The target is a YCII-related protein from Streptomycetaceae: MPLYLLLVYADEEAAEEAGPRTHARTLEEHRAFGRRNATLLRGGHALHPTRTAVSVRHEAPGRVTVTEGPFTGGRTALSGFYAVEAAGLDEAVALAQEVPAPFGGVEVRPVRAFD

The starting design is a 72-residue minibinder: SDEFEEAIDEFIDELSDELDEAEEDGDLDGYYDWLEELKEEYREEGSELSEIFVEIIEVFKNSKGYSLFWNQ

Predicted starting complex, target first:
Amino acid sequence: MPLYLLLVYADEEAAEEAGPRTHARTLEEHRAFGRRNATLLRGGHALHPTRTAVSVRHEAPGRVTVTEGPFTGGRTALSGFYAVEAAGLDEAVALAQEVPAPFGGVEVRPVRAFD
Amino acid sequence: SDEFEEAIDEFIDELSDELDEAEEDGDLDGYYDWLEELKEEYREEGSELSEIFVEIIEVFKNSKGYSLFWNQ
């Protein structure tokens, strides 16, 4: 079956302001999503905030820079992902609609097959 | 499981309500001590639901008035 990434994005400032009630409910909703879809789920992780990120950039031949923070700026940031098997894009999108993303949303990205 | 959903929601509400009271009373240290004791009690039980409760307690412990919150 084709593989899709469900890339979870969130406004980190909004997430930080939401408090532990919302965080606990969101955590348990993610675990419920995983249990409901265990047969299709192939992996997934929540990520630490972007302030823990380190970006490595290939600026020019022989020139690499290393900076603290996320690679791209913006209000929303990647906060986690799932890898799921689905028969096609419509089914992957239906799974993405089940993913709790109260501070943003989910980008569905097909994974390339090289055969 | 859906049999745990109501118990989980009620537990989250209780921990949040107790946090609100602790903030109003100015006794966050007492609240976090209580969370640690509660966590150990559920660890001793060791049931599936108790393990979920331990995870929830960890979320609330990491939200001390400056925790998510490293920017406060």

The site is a mostly helical stretch of the target. Pro20, His23 and Ala24 offer a patch for nonpolar side chains, while Arg21, Arg25, Arg31 and Arg35 supply positive charge, with the acidic Glu28 among them. The binder meets this surface with its first and third helices.

Each variant carries two swaps in the binder and is compared with the current lead, initially the starting design. Every structure here, and every verdict on whether binding rises, falls or holds, comes from computation rather than measurement.

## Variant 1: positions 12 and 68

What happens with Ile12→Thr and Leu68→Val? Ile12, on the binder's first helix, packs against the target's Arg21, Ala24 and Arg25. Leu68 sits in a loop with no lasting target contact.

Prediction: A large loss, with no reliable docking. Threonine is smaller and more polar than isoleucine, so it probably covers Ala24 and the arginines' carbon stems less well, though the loop swap may contribute.

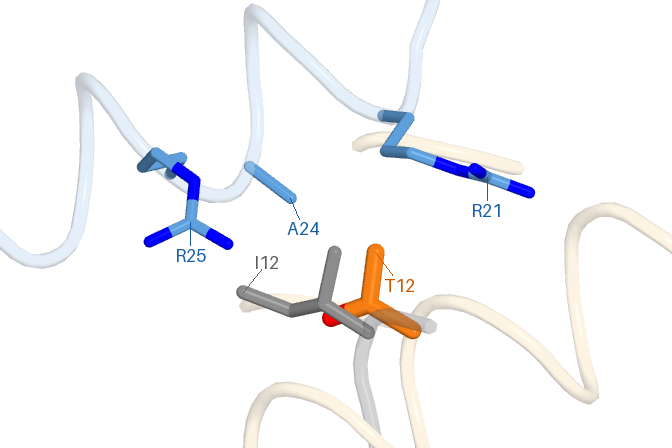
Ile12→Thr beside the target's Arg21, Ala24 and Arg25, with the old side chain in gray, the new in orange and target residues in blue. Throughout, dashed lines are the polar contacts of just the one model drawn; only those that persist from model to model count as bonds in the text.

## Variant 2: positions 13 and 17

How does the binder respond to Asp13→Gln and Asp17→Tyr? Both aspartates, on the first helix, form salt bridges with the target's Arg21, and Asp13 also pairs with Arg25.

Prediction: Binding falls sharply, and the model cannot settle on a complex. Both replacements are neutral, so the likely cost is losing the negative charge that answered these arginines.

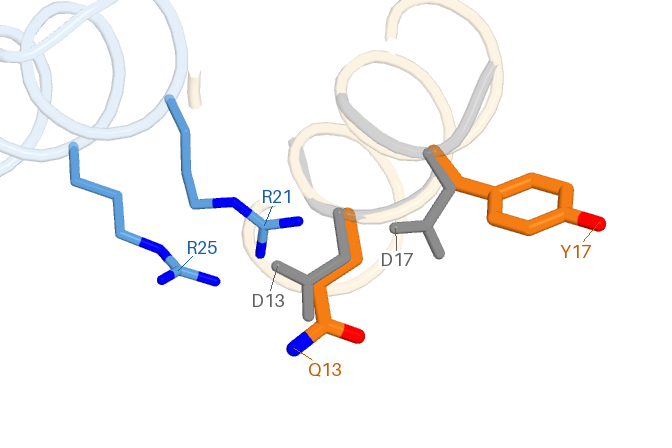
Asp13→Gln and Asp17→Tyr, overlaid on the lead's pose, with the target's Arg21 and Arg25.

## Variant 3: positions 12 and 59

What about Ile12→Trp with Val59→Tyr? Ile12 lies against the target's Arg21, Ala24 and Arg25, while Val59, on the third helix, rests on Pro20, His23 and Ala24.

Prediction: The loss is large, and no dependable pose emerges. Both positions face the target's small Ala24, where the helices presumably approach too closely to admit big aromatic rings.

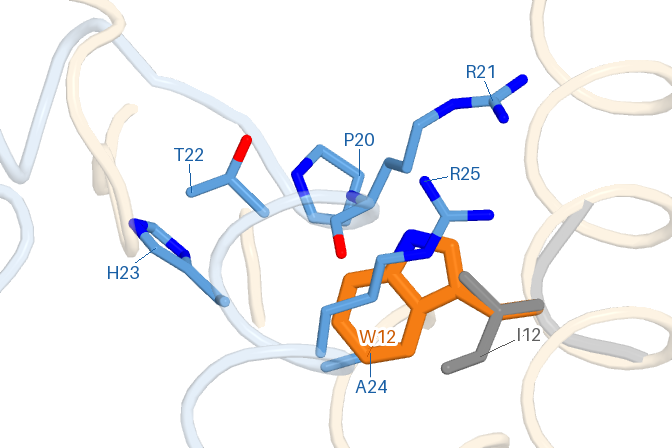
Ile12→Trp, overlaid on the lead's pose, near the target's Arg21, Ala24 and Arg25.

## Variant 4: positions 16 and 52

Where do Ser16→Arg and Ile52→Thr take the design? Ser16, on the first helix, touches and hydrogen-bonds to the target's Arg21. Ile52, on the third, only grazes Glu28.

Prediction: To a steep loss, with the binder's placement uncertain. The arginine is the likelier culprit, since it brings a long, positive side chain up to another arginine.

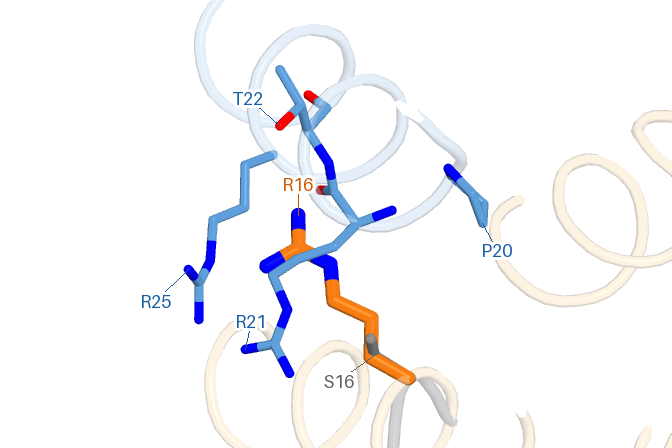
Ser16→Arg, overlaid on the lead's pose, near the target's Pro20, Arg21 and Arg25.

## Variant 5: positions 12 and 59

What if Ile12→Asp accompanies Val59→Tyr? Ile12 covers the target's Arg21, Ala24 and Arg25, and Val59 covers Pro20, His23 and Ala24.

Prediction: A heavy loss, without a convincing complex. An acid near arginines sounds attractive, but this position seems to need nonpolar packing. Tyr59 also appeared in variant 3 and could account for both results alone.

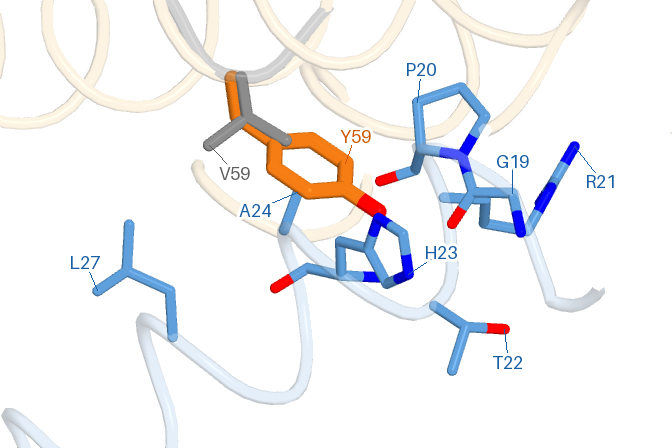
Val59→Tyr, overlaid on the lead's pose, near the target's Pro20, His23 and Ala24.

## Variant 6: positions 56 and 69

How do Ile56→Pro and Phe69→Tyr fare? Ile56 packs against the target's Glu28 from the third helix. Phe69, in a loop, has no stable contact.

Prediction: Binding drops a long way, leaving no trustworthy pose. Proline lacks the backbone hydrogen that helical bonding requires, so it probably distorts the helix that also presents the binder's Val59 and Phe60.

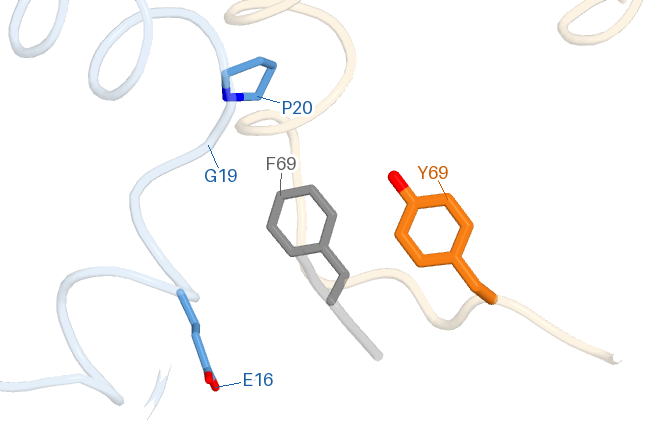
Phe69→Tyr, overlaid on the lead's pose, near the target's Glu16, Gly19 and Pro20.

## Variant 7: positions 8 and 56

What follows from Ile8→Pro and Ile56→Met? The two isoleucines, from the first and third helices, both lean on the target's Glu28.

Prediction: A large loss, and the docking is unresolved. Proline may disrupt the first helix, while the long, flexible methionine may fit poorly against Glu28. Their shares cannot be separated.

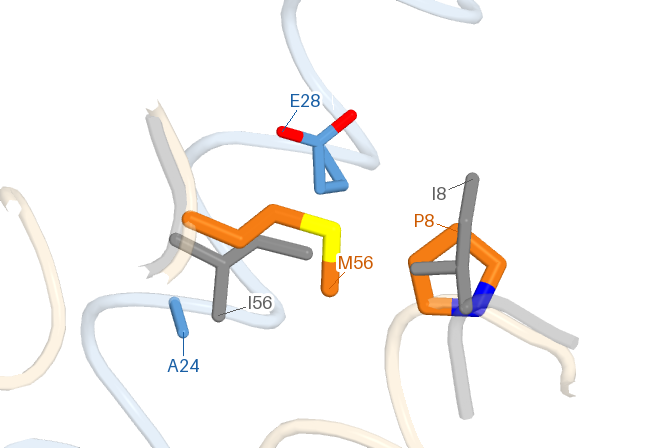
Ile56→Met and Ile8→Pro, overlaid on the lead's pose, with the target's Ala24 and Glu28.

## Variant 8: positions 13 and 68

What do Asp13→Glu and Leu68→Tyr do? Asp13 forms salt bridges to the target's Arg21 and Arg25, while the loop residue Leu68 has no regular partner.

Prediction: Essentially no change, so the starting design remains the current lead. Glu13 keeps both salt bridges and adds packing on Arg21, and Tyr68 brushes His23. Alongside variant 2, this suggests that charge matters more than length at position 13.

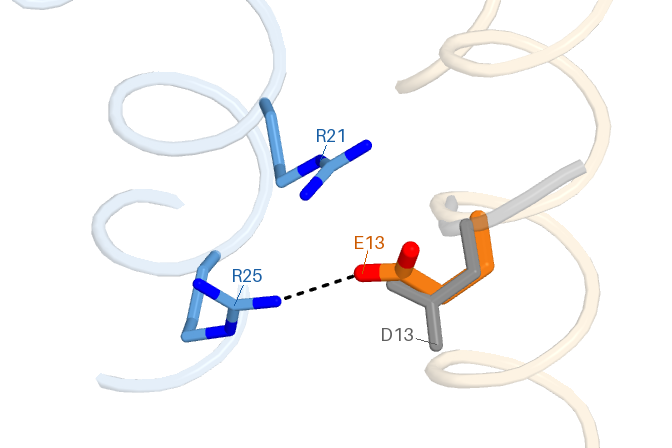
Asp13→Glu with the target's Arg21 and Arg25.

## Variant 9: positions 16 and 56

What comes of two leucines, Ser16→Leu and Ile56→Leu? Ser16 hydrogen-bonds to the target's Arg21, and Ile56 sits against Glu28.

Prediction: A loss. The binder shifts, leaving Leu16 only skimming Arg21 and Ala24, and Leu56 skimming the target's Leu27. The binder's Glu5 gains salt bridges to Arg31 and Arg35, and its Ile8 moves from Glu28 to Arg31, but Ile12 loses Arg21 and Ala24. The new salt bridges apparently cannot repay the lost central packing and hydrogen bond.

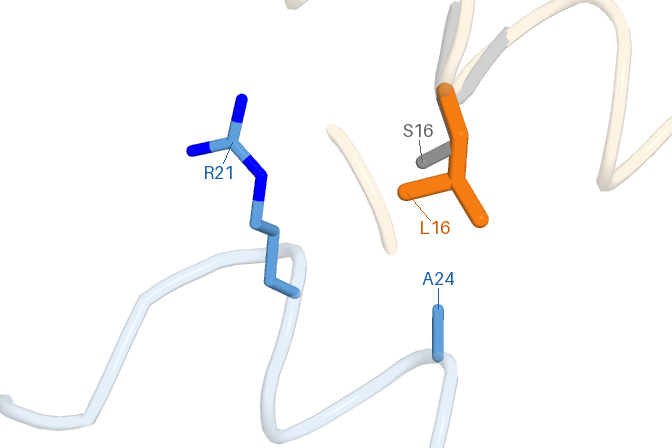
Ser16→Leu, with the old binder laid onto the new pose, beside the target's Arg21 and Ala24.

## Variant 10: positions 59 and 69

How does Val59→Leu play out with Phe69→Val? Val59 touches the target's Pro20, His23 and Ala24, whereas Phe69 makes no consistent contact.

Prediction: Binding weakens. Leu59 keeps His23 and Ala24 but loses Pro20, as does the binder's Ser63. Val69 now meets the target's Leu27, and the binder's Asp9 pairs with Arg25, yet the net result is a loss. The longer leucine may be prying this end away from Pro20.

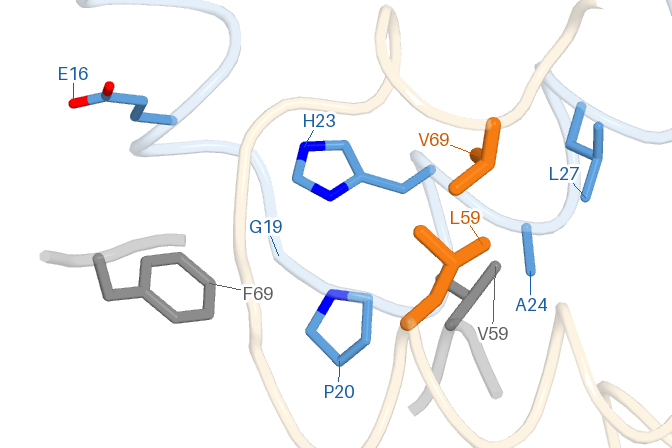
Val59→Leu and Phe69→Val near the target's Pro20, His23, Ala24 and Leu27.

## Variant 11: positions 16 and 55

What is the effect of Ser16→Lys and Glu55→Ile? Ser16 hydrogen-bonds to the target's Arg21. Glu55, on the third helix, forms a salt bridge with Arg31 but lies near the like-charged Glu28.

Prediction: A severe loss, with no credible binding pose. As in variant 4, a positive side chain faces Arg21 and probably repels it. That makes Ile55 hard to judge.

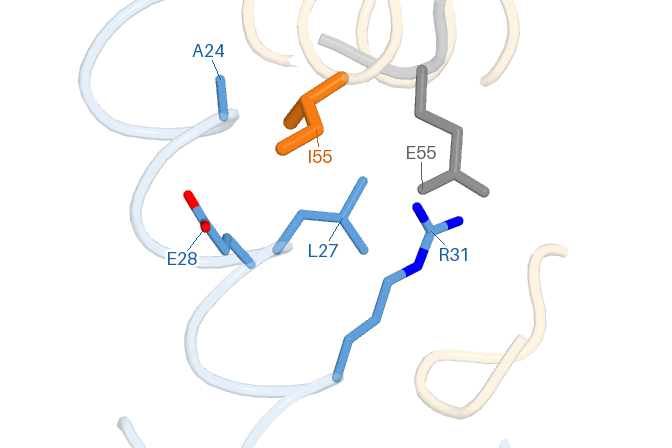
Glu55→Ile near the target's Leu27, Glu28 and Arg31.

## Variant 12: positions 1 and 59

What about Ser1→Asn and Val59→Met? Ser1, at the binder's tip, just reaches the target's Arg35. Val59 nestles against Pro20, His23 and Ala24.

Prediction: Binding falls steeply, and no clear docking survives. Position 1 is peripheral, so suspicion rests on methionine. Tyrosine, leucine and methionine at 59 have all accompanied losses, suggesting room for little more than valine.

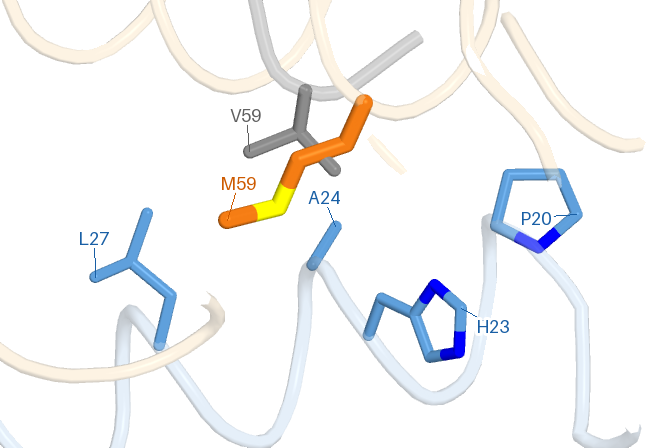
Val59→Met with the target's Pro20, His23, Ala24 and Leu27.

## Variant 13: positions 55 and 70

How do Glu55→Gln and Trp70→Leu affect things? Glu55 is attracted to the target's Arg31 while sitting close to the negative Glu28. Trp70, in a loop, has no persistent contact.

Prediction: A gain, and this variant becomes the current lead. The pose shifts, Gln55 lightly touches the target's Leu27, and the binder's Ile52 settles on Arg31. Leu70 still has no steady partner. Relieving repulsion from Glu28 may be worth more than the lost salt bridge, although the loop swap could also matter.

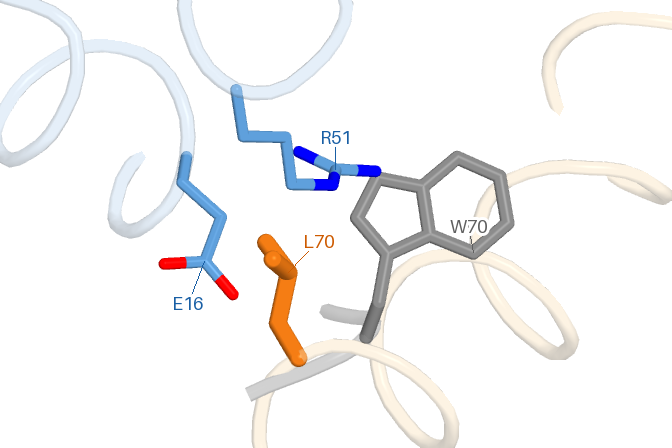
Trp70→Leu with the target's Glu16 and Arg51.

## Variant 14: positions 52 and 56

What happens with Ile52→Glu and Ile56→Val? In the current lead, Ile52 rests on the target's Arg31, and Ile56 makes only glancing contact with Ala24 and Glu28.

Prediction: Binding improves, and both swaps carry forward. The pose moves again. Glu52 packs on Glu28 and Arg31 and forms salt bridges with Arg31 and Arg35, while Val56 seats against Glu28. The binder's Phe4 and Glu5 now engage Arg35, and Gln55 packs on Arg31.

Glu52 is also near Glu28's negative charge, but it reaches two arginines where Glu55 reached one, which plausibly tips the balance. The smaller valine may help the helix nestle closer.

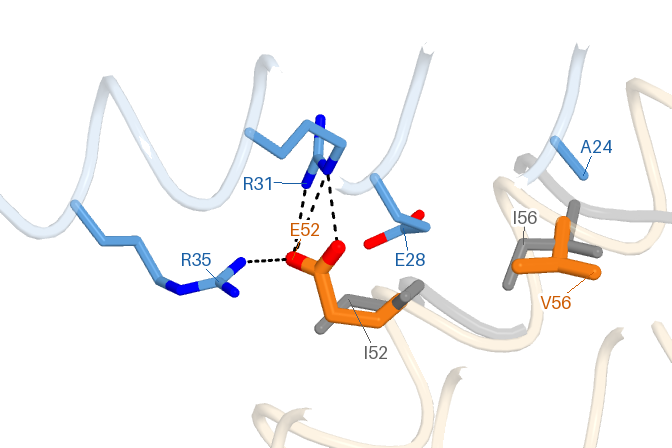
Ile52→Glu and Ile56→Val with the target's Ala24, Glu28, Arg31 and Arg35.

## Variant 15: positions 19 and 63

What results from Leu19→Ile and Ser63→Asn? Leu19, on the first helix, grazes the target's Pro20, and Ser63 packs against it from a loop.

Prediction: A large loss, with no well-defined complex. The old contacts hardly explain so big an effect. Asparagine may crowd Pro20, or isoleucine's branch near the backbone may disturb the binder's own packing.

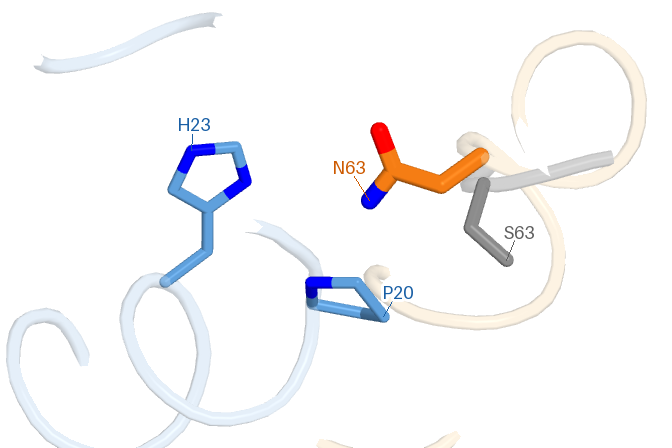
Ser63→Asn, overlaid on the lead's pose, with the target's Pro20 and His23.

## Variant 16: positions 43 and 55

Where do Arg43→Ile and Gln55→Leu leave the design? Arg43, on the second helix, has no steady contact with the target. Gln55 lies against the target's Arg31.

Prediction: With a gain, making this the current lead. Leu55 still packs on Arg31 and Ile43 makes no lasting contact, so the contacts alone do not explain it. Leucine favors helices and may suit the arginine's carbon stem, while removing Arg43 makes the binder more negative toward an arginine-rich site.

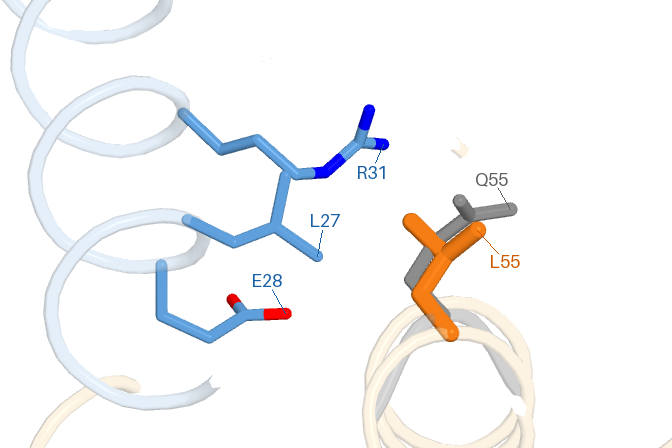
Gln55→Leu with the target's Leu27, Glu28 and Arg31.

## Variant 17: positions 55 and 60

What do Leu55→Asn and Phe60→Tyr bring? On the third helix, Leu55 packs against the target's Arg31 and Phe60 against Pro20.

Prediction: A sharp loss, with the binder no longer reliably placed. Asparagine is short, polar and less suited to helices than glutamine or leucine, and tyrosine adds a hydroxyl to a nonpolar contact. Either could be responsible.

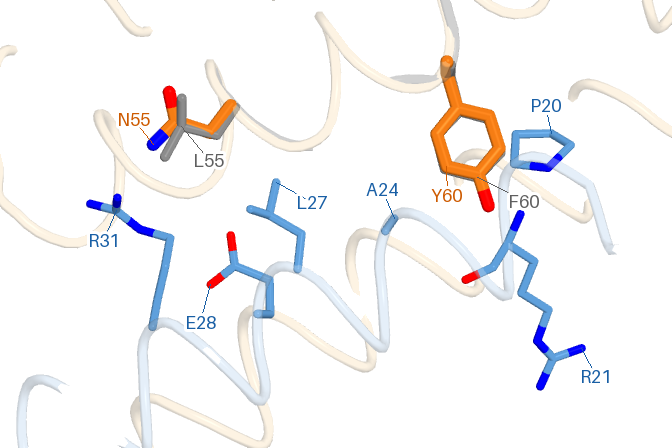
Leu55→Asn and Phe60→Tyr, overlaid on the lead's pose, near the target's Pro20, Glu28 and Arg31.

## The overall result

The best design is variant 16: SDEFEEAIDEFIDELSDELDEAEEDGDLDGYYDWLEELKEEYIEEGSELSEEFVLVIEVFKNSKGYSLFLNQ

It differs from the start by Arg43→Ile, Ile52→Glu, Glu55→Leu, Ile56→Val and Trp70→Leu. Together these give a large predicted gain and a confidently modelled interface.

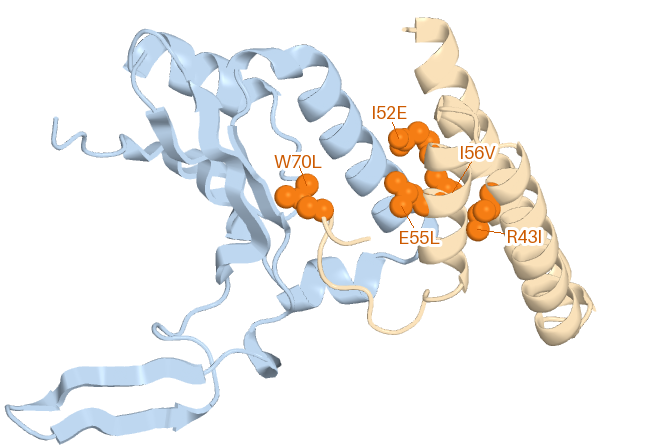
The final complex, with the target in pale blue, the binder in pale orange and side chains that differ from the start as orange spheres.

## What this target wants

Since swaps always came in pairs, each position's preference is an inference. The predictions favor a snug, nonpolar center, with the binder's Ile12 and Val59 around the target's Ala24, and Ile8 and Val56 against Glu28. At one end, the binder's Phe60 and Ser63 rest on Pro20, and its Tyr66 packs on His23 and makes a backbone hydrogen bond with it.

Around that center, the predictions favor acids facing the target's arginines: Asp9 toward Arg25, aspartate or glutamate at 13 toward Arg21 and Arg25, Glu5 toward Arg35, and Glu52 toward Arg31 and Arg35. The arginines also offer packing surface, used by the binder's small Ser16 on Arg21, Phe4 on Arg35 and Leu55 on Arg31. Position 55, near the target's Glu28, does best uncharged, with leucine or glutamine.

The predictions argue against enlarging Val59, making position 12 polar or bulky, putting positive charge at 16, neutralizing the acids at 13 and 17 together, and placing proline in either contact helix.